Mutational analysis of a minibinder against a beta-barrel assembly-enhancing protease

The target was the beta-barrel assembly-enhancing protease from Betaproteobacteria, possibly a single domain of it.

Target sequence: MNATRSVAWALWRARWFIWWRREARALAVVEGALARHPDEPQLLAFRAHLLAELQRPREALGVLDRLVHVAPHQAAHWFNRGYLQEQLGCLDAAEASFRQALAHDEKLDRAWYGLGLVLIRLGRLDEALQALRRNTELQPMSPYAWYQMARIHADRAESDEAARIIAHLKGFEPRIAAQLERETGLRTARTA

Starting minibinder sequence: MSLVDLVKRFLLFLIMFQGDDPFFIRFFFHRFDEVSGSSSSSEEEEREEAESLLRQFRRFKRR

Modelled complex:
């Protein structure tokens, strides 16, 4: 079996083990294939996923470190690293990883969102609003950045800005807008 | 298992069999959960939440 076929077979088996909730077995399959195909990016990506699912996040981070080394032009690997770093509370490292993702693909909307969240946690709220705004420009119908921006403005007593965002959300995500109204105490009319 | 949990499992399955990186779906679900609030208290609320998850996944996938 050639290298491409061998990797495809291992990934096929791993997917079915994941489906049947046999993540440890899937991990064994992926790790066995990595012994024969070191640094294969899809196998590494599956390994990182499975380690995270098995509650081994620091090992998953080590795999993502290897992934950005092996395939540094793939913005997704930098994004995944930043996301896991943020989950582990490594906020400065997460910011760096998200900025690397954006250096490789400035239109990766999820990296702008991730950067915004890290900046909120670092207390750099004006920079967070800038990153979240970039996300809304790329994905205007996605509610997540709008939600975070409304929360920032409400927390800063910028009620007019928060209300404007809530009213905008009513046009396409009324349930999330209603939740924001409950959380902030603001009531708004739907934007046209 | 809730309806939302079933939809999440199905979406993970779709991502994996489409050859996409399964790790990023964790981010998508986490982001969705952060803005969806507490768990549903009624069957109708749970259905609406599941529909919202599918709607948001379609927007994400079209990118």
């Amino acid at each position: 079996m050639n290298a491409t076929r061998s990797v495809a077979w291992a990934l096929w088996r791993a997917r079915w083990f994941i489906w049947w909730r046999r993540e440890a077995r899937a991990l064994a399959v992926v790790e066995g294939a990595l012994a024969r195909h070191p640094d294969e990016p899809q196998l590494l990506a599956f390994r990182a996923h499975l380690l995270a699912e098995l509650q081994r996040p620091r090992e998953a981070l080590g795999v993502l470190d290897r992934l950005v080394h092996v395939a540094p032009h793939q913005a997704a690997h930098w994004f995944n690293r930043g996301y896991l770093q943020e989950q582990l509370g490594c906020l400065d490292a997460a910011e760096a990883s998200f900025r690397q993702a954006l250096a490789h693909d400035e239109k990766l909307d999820r990296a702008w969102y991730g950067l915004g969240l890290v900046l909120i946690r670092l207390g750099r709220l004006d920079e967070a609003l800038q990153a979240l705004r970039r996300n809304t420009e790329l994905q205007p119908m996605s509610p997540y950045a709008w939600y975070q921006m409304a929360r920032i403005h409400a927390d800063r007593a910028e009620s007019d800005e928060a209300a404007r965002i809530i009213a905008h959300l009513k046009g396409f995500e009324p349930r999330i807008a209603a939740q924001l109204e409950r959380e902030t105490g603001l009531r708004t009319a739907r934007t046209a | 298992m809730s309806l939302v949990d079933l939809v999440k499992r199905f979406l993970l399955f779709l991502i994996m069999f489409q050859g996409d990186d399964p790790f990023f779906i964790r981010f998508f679900f986490h982001r969705f959960d952060e803005v969806s609030g507490s768990s549903s208290s009624s069957e109708e609320e749970e259905r609406e939440e599941a529909e919202s998850l599918l709607r948001q996944f379609r927007r994400f996938k079209r990118r």

All structures and outcomes described here were computed from models of the binding interface, and none was measured.

In round 1, with aspartate 5 mutated to glutamate, leucine 12 to arginine and serine 36 to arginine, predicted binding rose. Binder Leu12 had only grazed target His49, whereas Arg12 formed a salt bridge with target Glu23, despite lying near the like-charged target Arg21. Binder position 5 had no stable contact before or after, and position 36 remained marginal. The salt bridge may have helped, but no mutation was tested alone. All three were carried forward as the baseline, the best design so far.

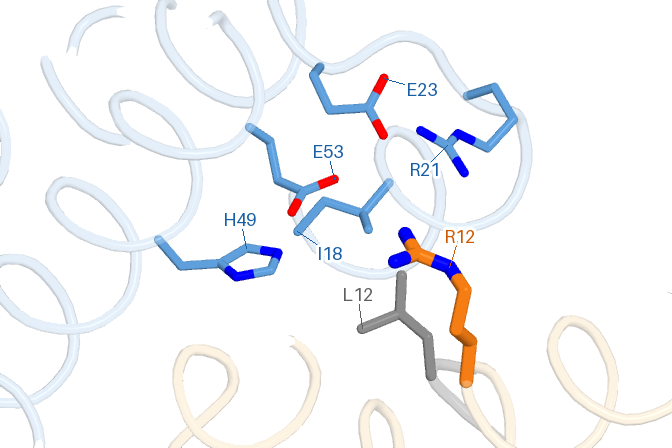
Leucine 12 to arginine near target Arg21, Glu23 and His49, with the old side chain gray, the new one orange and target residues blue. The close-ups each come from a single predicted structure, whose polar contacts are dashed; the text follows the consensus of the predictions, so the two can differ.

In round 2, once phenylalanine 13 was changed to isoleucine, valine 35 to serine and glutamine 56 to tryptophan, the modelled binder gripped the target far more loosely than the baseline did. Binder Ile13 and Trp56 kept their predecessors' contacts. Ser35, in the binder's second helix, still touched target Ile176 but lost valine's contacts with target Tyr144, Tyr147 and Gln179. A small polar residue probably suited this aromatic patch poorly, although its effect was not isolated. The mutations were discarded.

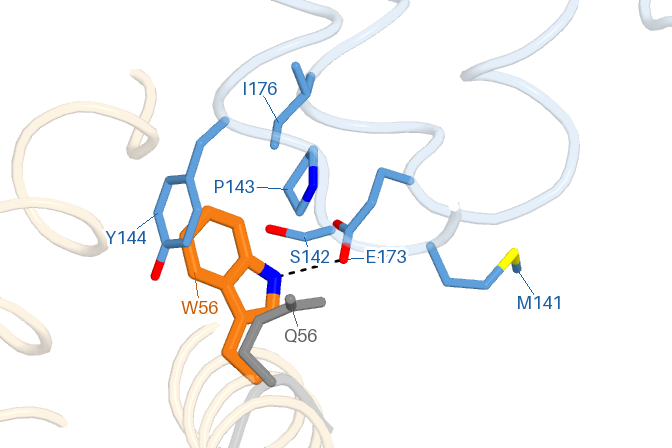
Glutamine 56 to tryptophan beside target Pro143, Tyr144 and Glu173.

In round 3, mutating glutamine 56 to aspartate alone raised predicted binding. In the binder's third helix, glutamine had touched target Pro143 and Tyr144 and hydrogen-bonded to target Glu173. Aspartate hydrogen-bonded to Tyr144 instead, while placing its negative charge near Glu173. Binder Arg36 also gained a salt bridge with Glu173, a hydrogen bond to Tyr144 and contact with target Ile176, which plausibly outweighed the repulsion. Asp56 joined the baseline.

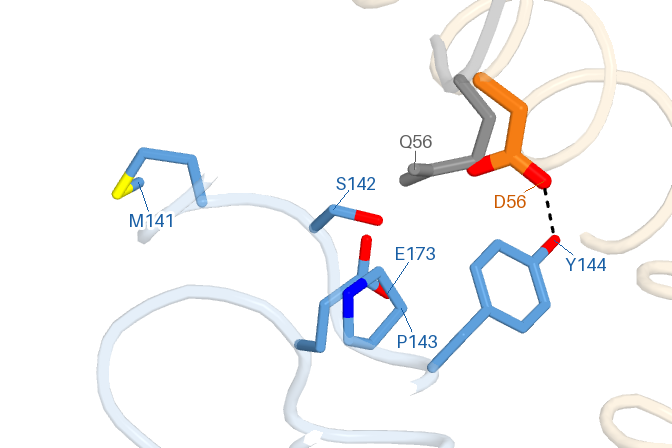
Glutamine 56 to aspartate beside target Pro143, Tyr144 and Glu173.

In round 4, with arginine 12 changed to asparagine, phenylalanine 23 to arginine and aspartate 56 to glutamine, predicted binding dropped sharply. The binder could not be placed reliably, so its new contacts were unknown. Binder Phe23 had filled a largely nonpolar pocket lined by target Ala48, His49, Ala52, Leu64, Asn80, Tyr83 and Leu84. Burying a charge there was probably costly, but the variant also reversed round 3 and removed Arg12. The baseline stood.

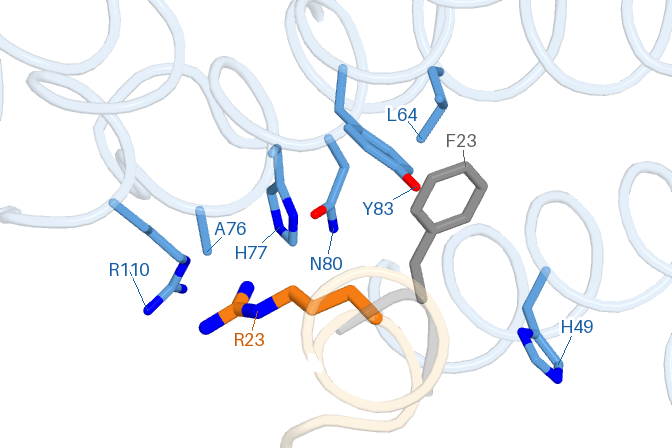
Phenylalanine 23 to arginine, overlaid on the earlier design's pose, near target His49, Leu64, Asn80 and Tyr83.

In round 5, once arginine 63 became glutamate, the binder was predicted to hold the target about as tightly as the baseline did. The binder's terminal arginine had formed a salt bridge with target Asp109, hydrogen-bonded to the backbone of target Lys107 and touched target Gln139. Glutamate only brushed Gln139. Polar contacts at a presumably mobile chain end therefore seemed to contribute little. Arg63 was retained.

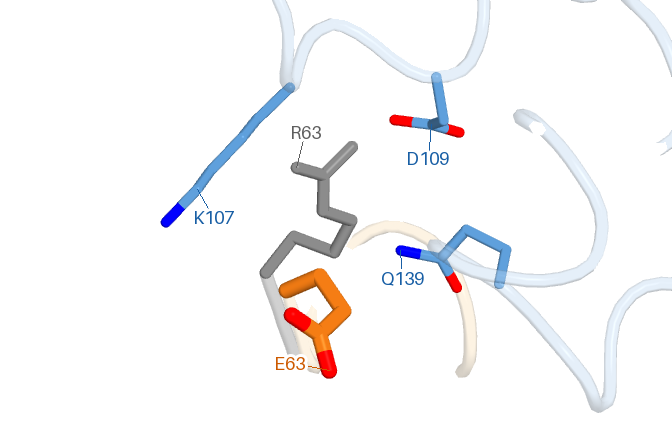
Arginine 63 to glutamate near target Lys107, Asp109 and Gln139.

In round 6, changing aspartate 56 to isoleucine lowered predicted binding. Isoleucine lay against target Pro143 and Tyr144 but could not reproduce aspartate's hydrogen bond to the tyrosine, and binder Phe27 lost contact with target Tyr113. Nonpolar contact and relief of the repulsion with target Glu173 apparently did not compensate. Asp56 was kept.

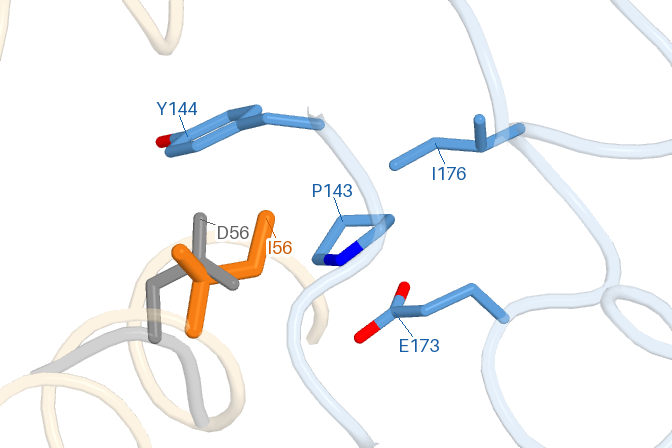
Aspartate 56 to isoleucine beside target Pro143, Tyr144 and Glu173.

In round 7, with phenylalanine 23 mutated to leucine, computed binding fell. Leucine, early in the binder's second helix, still reached target Ala48, His49, Leu64 and Asn80, but not Ala52, Tyr83 or Leu84. This suggested that being hydrophobic was insufficient and that the pocket was better filled by the larger aromatic ring. Phe23 stayed.

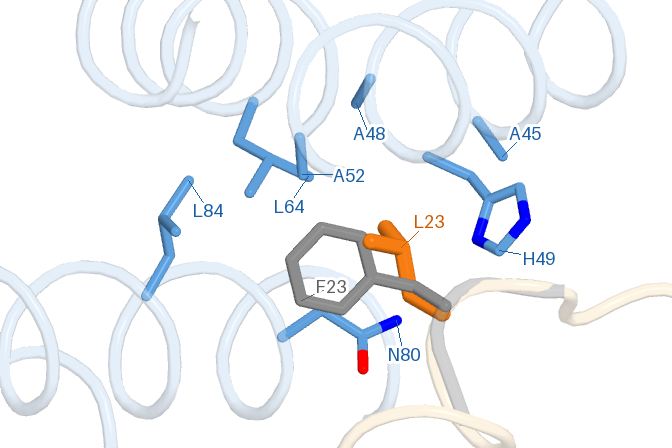
Phenylalanine 23 to leucine among target Ala48, His49, Ala52, Leu64, Asn80 and Leu84.

In round 8, once phenylalanine 13 was replaced by tryptophan, the modelled grip was looser than the baseline's. Both rings rested against target Trp19 from the binder's first helix, so the extra bulk found no new partner. Farther away, binder Arg36 lost its hydrogen bond to target Tyr144, but the local contacts did not explain the decline. The mutation was rejected.

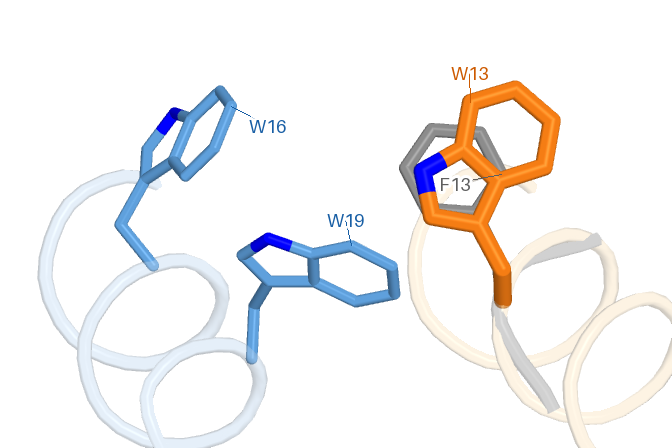
Phenylalanine 13 to tryptophan near target Trp16 and Trp19.

In round 9, mutating arginine 31 to aspartate reduced predicted binding. From the binder's second helix, arginine had lain against target Tyr113 and Tyr144, whereas aspartate reached only Tyr144. Binder Phe27 also lost contact with Tyr113. A long, positively charged side chain probably suited these aromatic rings better than a short acid did, and Arg31 remained.

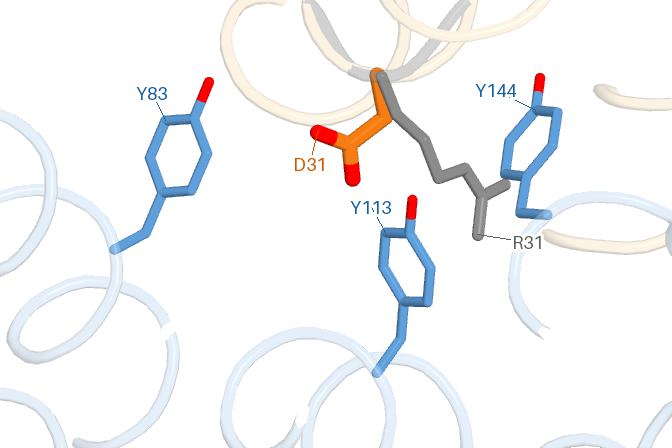
Arginine 31 to aspartate near target Tyr83, Tyr113 and Tyr144.

In round 10, with phenylalanine 17 changed to isoleucine, arginine 36 to valine and arginine 59 to lysine, predicted binding dropped. Binder Phe17 had rested against target Arg15 and Trp16, while isoleucine only skimmed Arg15. Binder Val36 still touched target Ile176 but lost the polar bonds to target Tyr144 and Glu173. Binder Lys59 preserved the salt bridge with Glu173 and the hydrogen bond to the target Met141 backbone, with less packing against that methionine. Any of these losses could have contributed, and none of the mutations was kept.

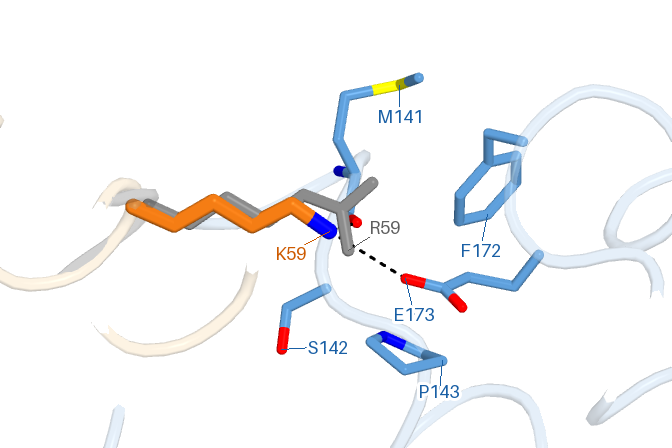
Arginine 59 to lysine near target Met141 and Glu173.

In round 11, once methionine 16 became glutamate, the binder was predicted to grip more tightly than the baseline did. Methionine, in the binder's first helix, had touched target Arg15, Ile18 and Phe46. Glutamate kept the Ile18 contact and a backbone hydrogen bond to Arg15, adding a salt bridge with target Arg21 and a hydrogen bond to target His49. Binder Arg26 also gained hydrogen bonds to His49. This polar network apparently outweighed the proximity of the like-charged target Glu53, and Glu16 entered the baseline.

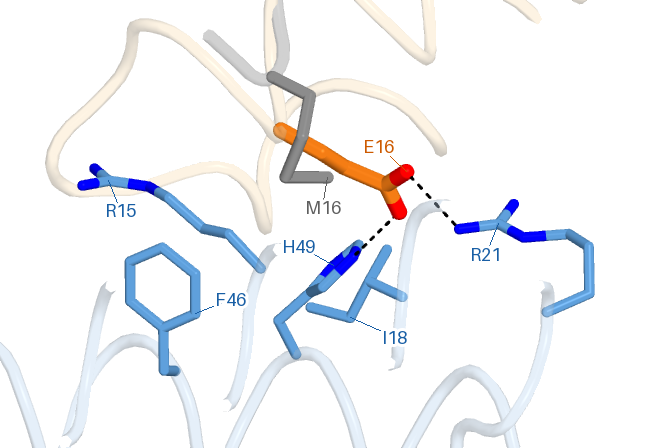
Methionine 16 to glutamate among target Arg15, Ile18, Arg21, Phe46 and His49.

In round 12, changing phenylalanine 13 to glycine left predicted binding essentially intact, although contact with target Trp19 almost vanished. Together with round 8, this implied that the binder's ring contributed little here and that enlarging it offered no advantage. With no clear gain, Phe13 was retained.

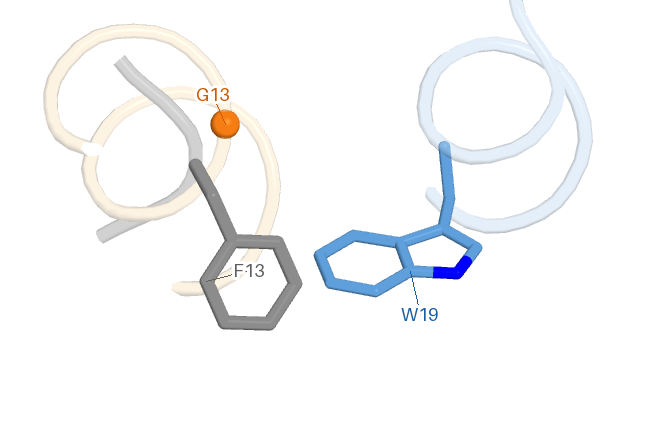
Phenylalanine 13 to glycine beside target Trp19.

In round 13, with glutamate 16 mutated to lysine, computed binding fell steeply, and no dependable model of the complex emerged. Binder Glu16 had paired with target Arg21 and His49, and lysine would be expected to turn the attraction to Arg21 into repulsion. The order of glutamate, then methionine, then lysine was consistent with a site preferring negative charge. Glu16 stayed.

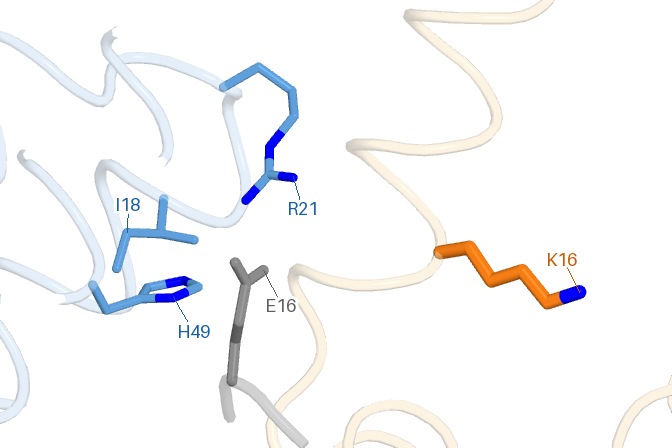
Glutamate 16 to lysine, overlaid on the earlier design's pose, near target Ile18, Arg21 and His49.

In round 14, once arginine 26 was changed to glutamate, the modelled binder held the target much more loosely than the baseline did. Arginine, in the binder's second helix, had formed a salt bridge with target Glu53, hydrogen-bonded to target His49 and touched target Ala52 and Tyr83. Glutamate kept only a backbone hydrogen bond to Tyr83 and faced Glu53 with a like charge. Binder Glu16 also lost its salt bridge with target Arg21, suggesting wider disruption. The mutation was discarded.

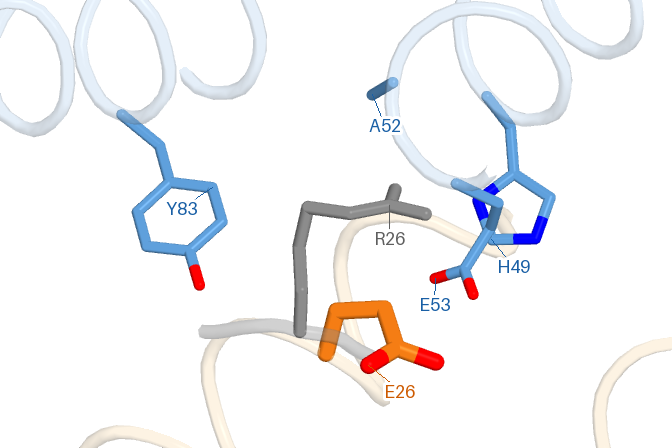
Arginine 26 to glutamate among target His49, Ala52, Glu53 and Tyr83.

In round 15, mutating arginine 26 to serine greatly lowered predicted binding. Serine preserved the contacts with target Tyr83 but did not reach target His49, Ala52 or Glu53. Because this neutral residue also fared poorly, repulsion alone was unlikely to explain round 14, and arginine's own interactions appeared to matter. Arg26 was kept.

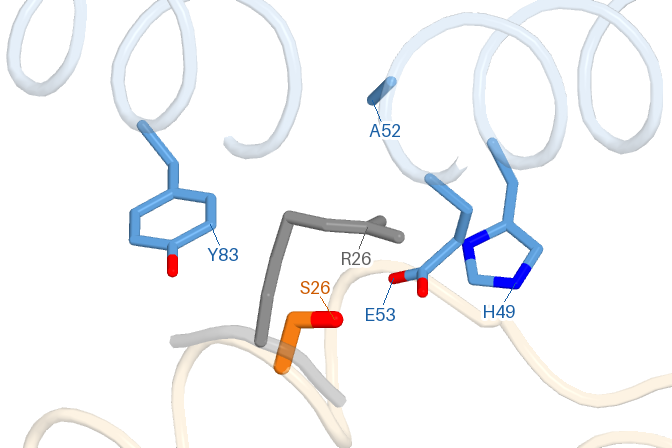
Arginine 26 to serine among target His49, Ala52, Glu53 and Tyr83.

In round 16, with glutamate 49 changed to leucine, predicted binding rose. In the binder's third helix, a salt bridge with target Arg175 gave way to nonpolar contact with the same residue, and binder Arg36 gained packing against target Tyr144. The salt bridge may have been worth little in water, whereas leucine could cover the arginine's aliphatic stem. Leu49 was carried forward.

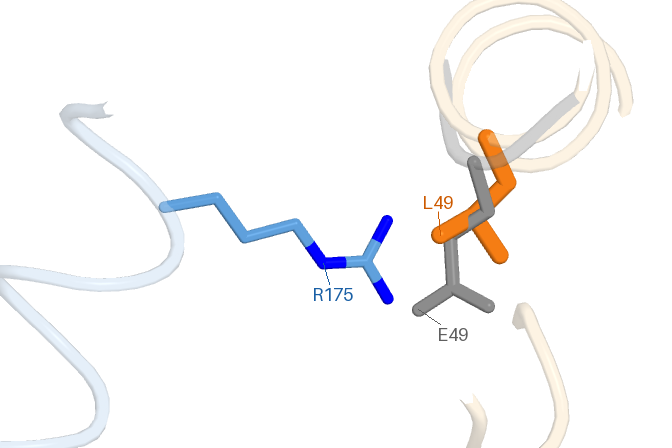
Glutamate 49 to leucine beside target Arg175.

In round 17, once aspartate 56 became tryptophan, the predicted grip was weaker than the baseline's. Tryptophan still touched target Tyr144 but hydrogen-bonded to target Ser142 instead, and binder Arg36 lost its hydrogen bond and packing with Tyr144. Aspartate had thus outperformed glutamine, isoleucine and tryptophan, perhaps because it alone hydrogen-bonded to that tyrosine. Asp56 remained.

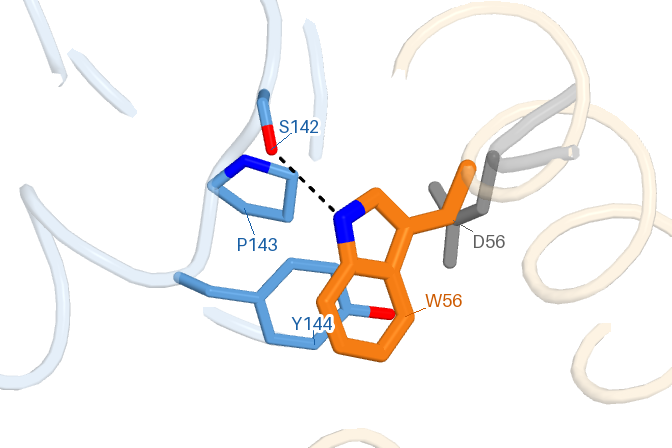
Aspartate 56 to tryptophan beside target Ser142, Pro143 and Tyr144.

The best design was that of round 16, which had a confidently modelled interface and was predicted to bind far better than the starting design. It differed from the start at binder Glu5, Arg12, Glu16, Arg36, Leu49 and Asp56.

Final minibinder sequence: MSLVELVKRFLRFLIEFQGDDPFFIRFFFHRFDEVRGSSSSSEEEERELAESLLRDFRRFKRR

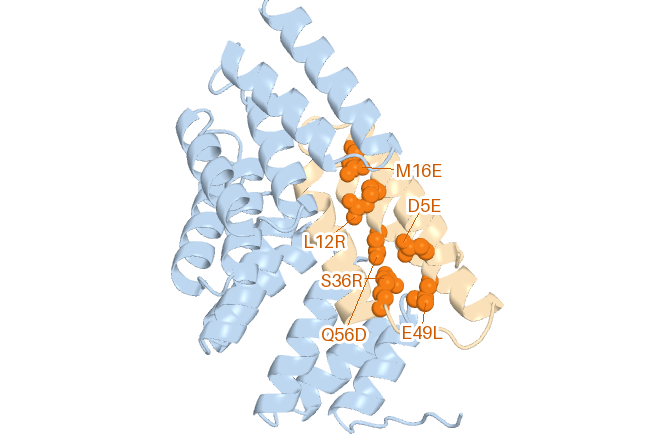
The final complex, with the target pale blue, the binder pale orange and side chains that differ from the start as orange spheres.

Overall, the predictions favored an aromatic anchor flanked by matched charges. Binder Phe23 filled the pocket around target Leu64 and Leu84, binder Arg26 engaged target His49 and Glu53, and binder Glu16 paired with target Arg21 and His49. Around target Tyr144, they favored a long basic side chain at binder position 31 and a short hydrogen-bonding acid at 56, with leucine at 49 against target Arg175. Binder Val35 and Arg36 also appeared useful, although neither was mutated alone, while binder Phe13 and Arg63 could be replaced at little predicted cost. The models argued against shrinking the anchor at binder position 23, reversing the charge at 16 or 31, replacing Arg26 with an acidic or small residue, and placing bulky hydrophobic side chains at 56 or tryptophan at 13.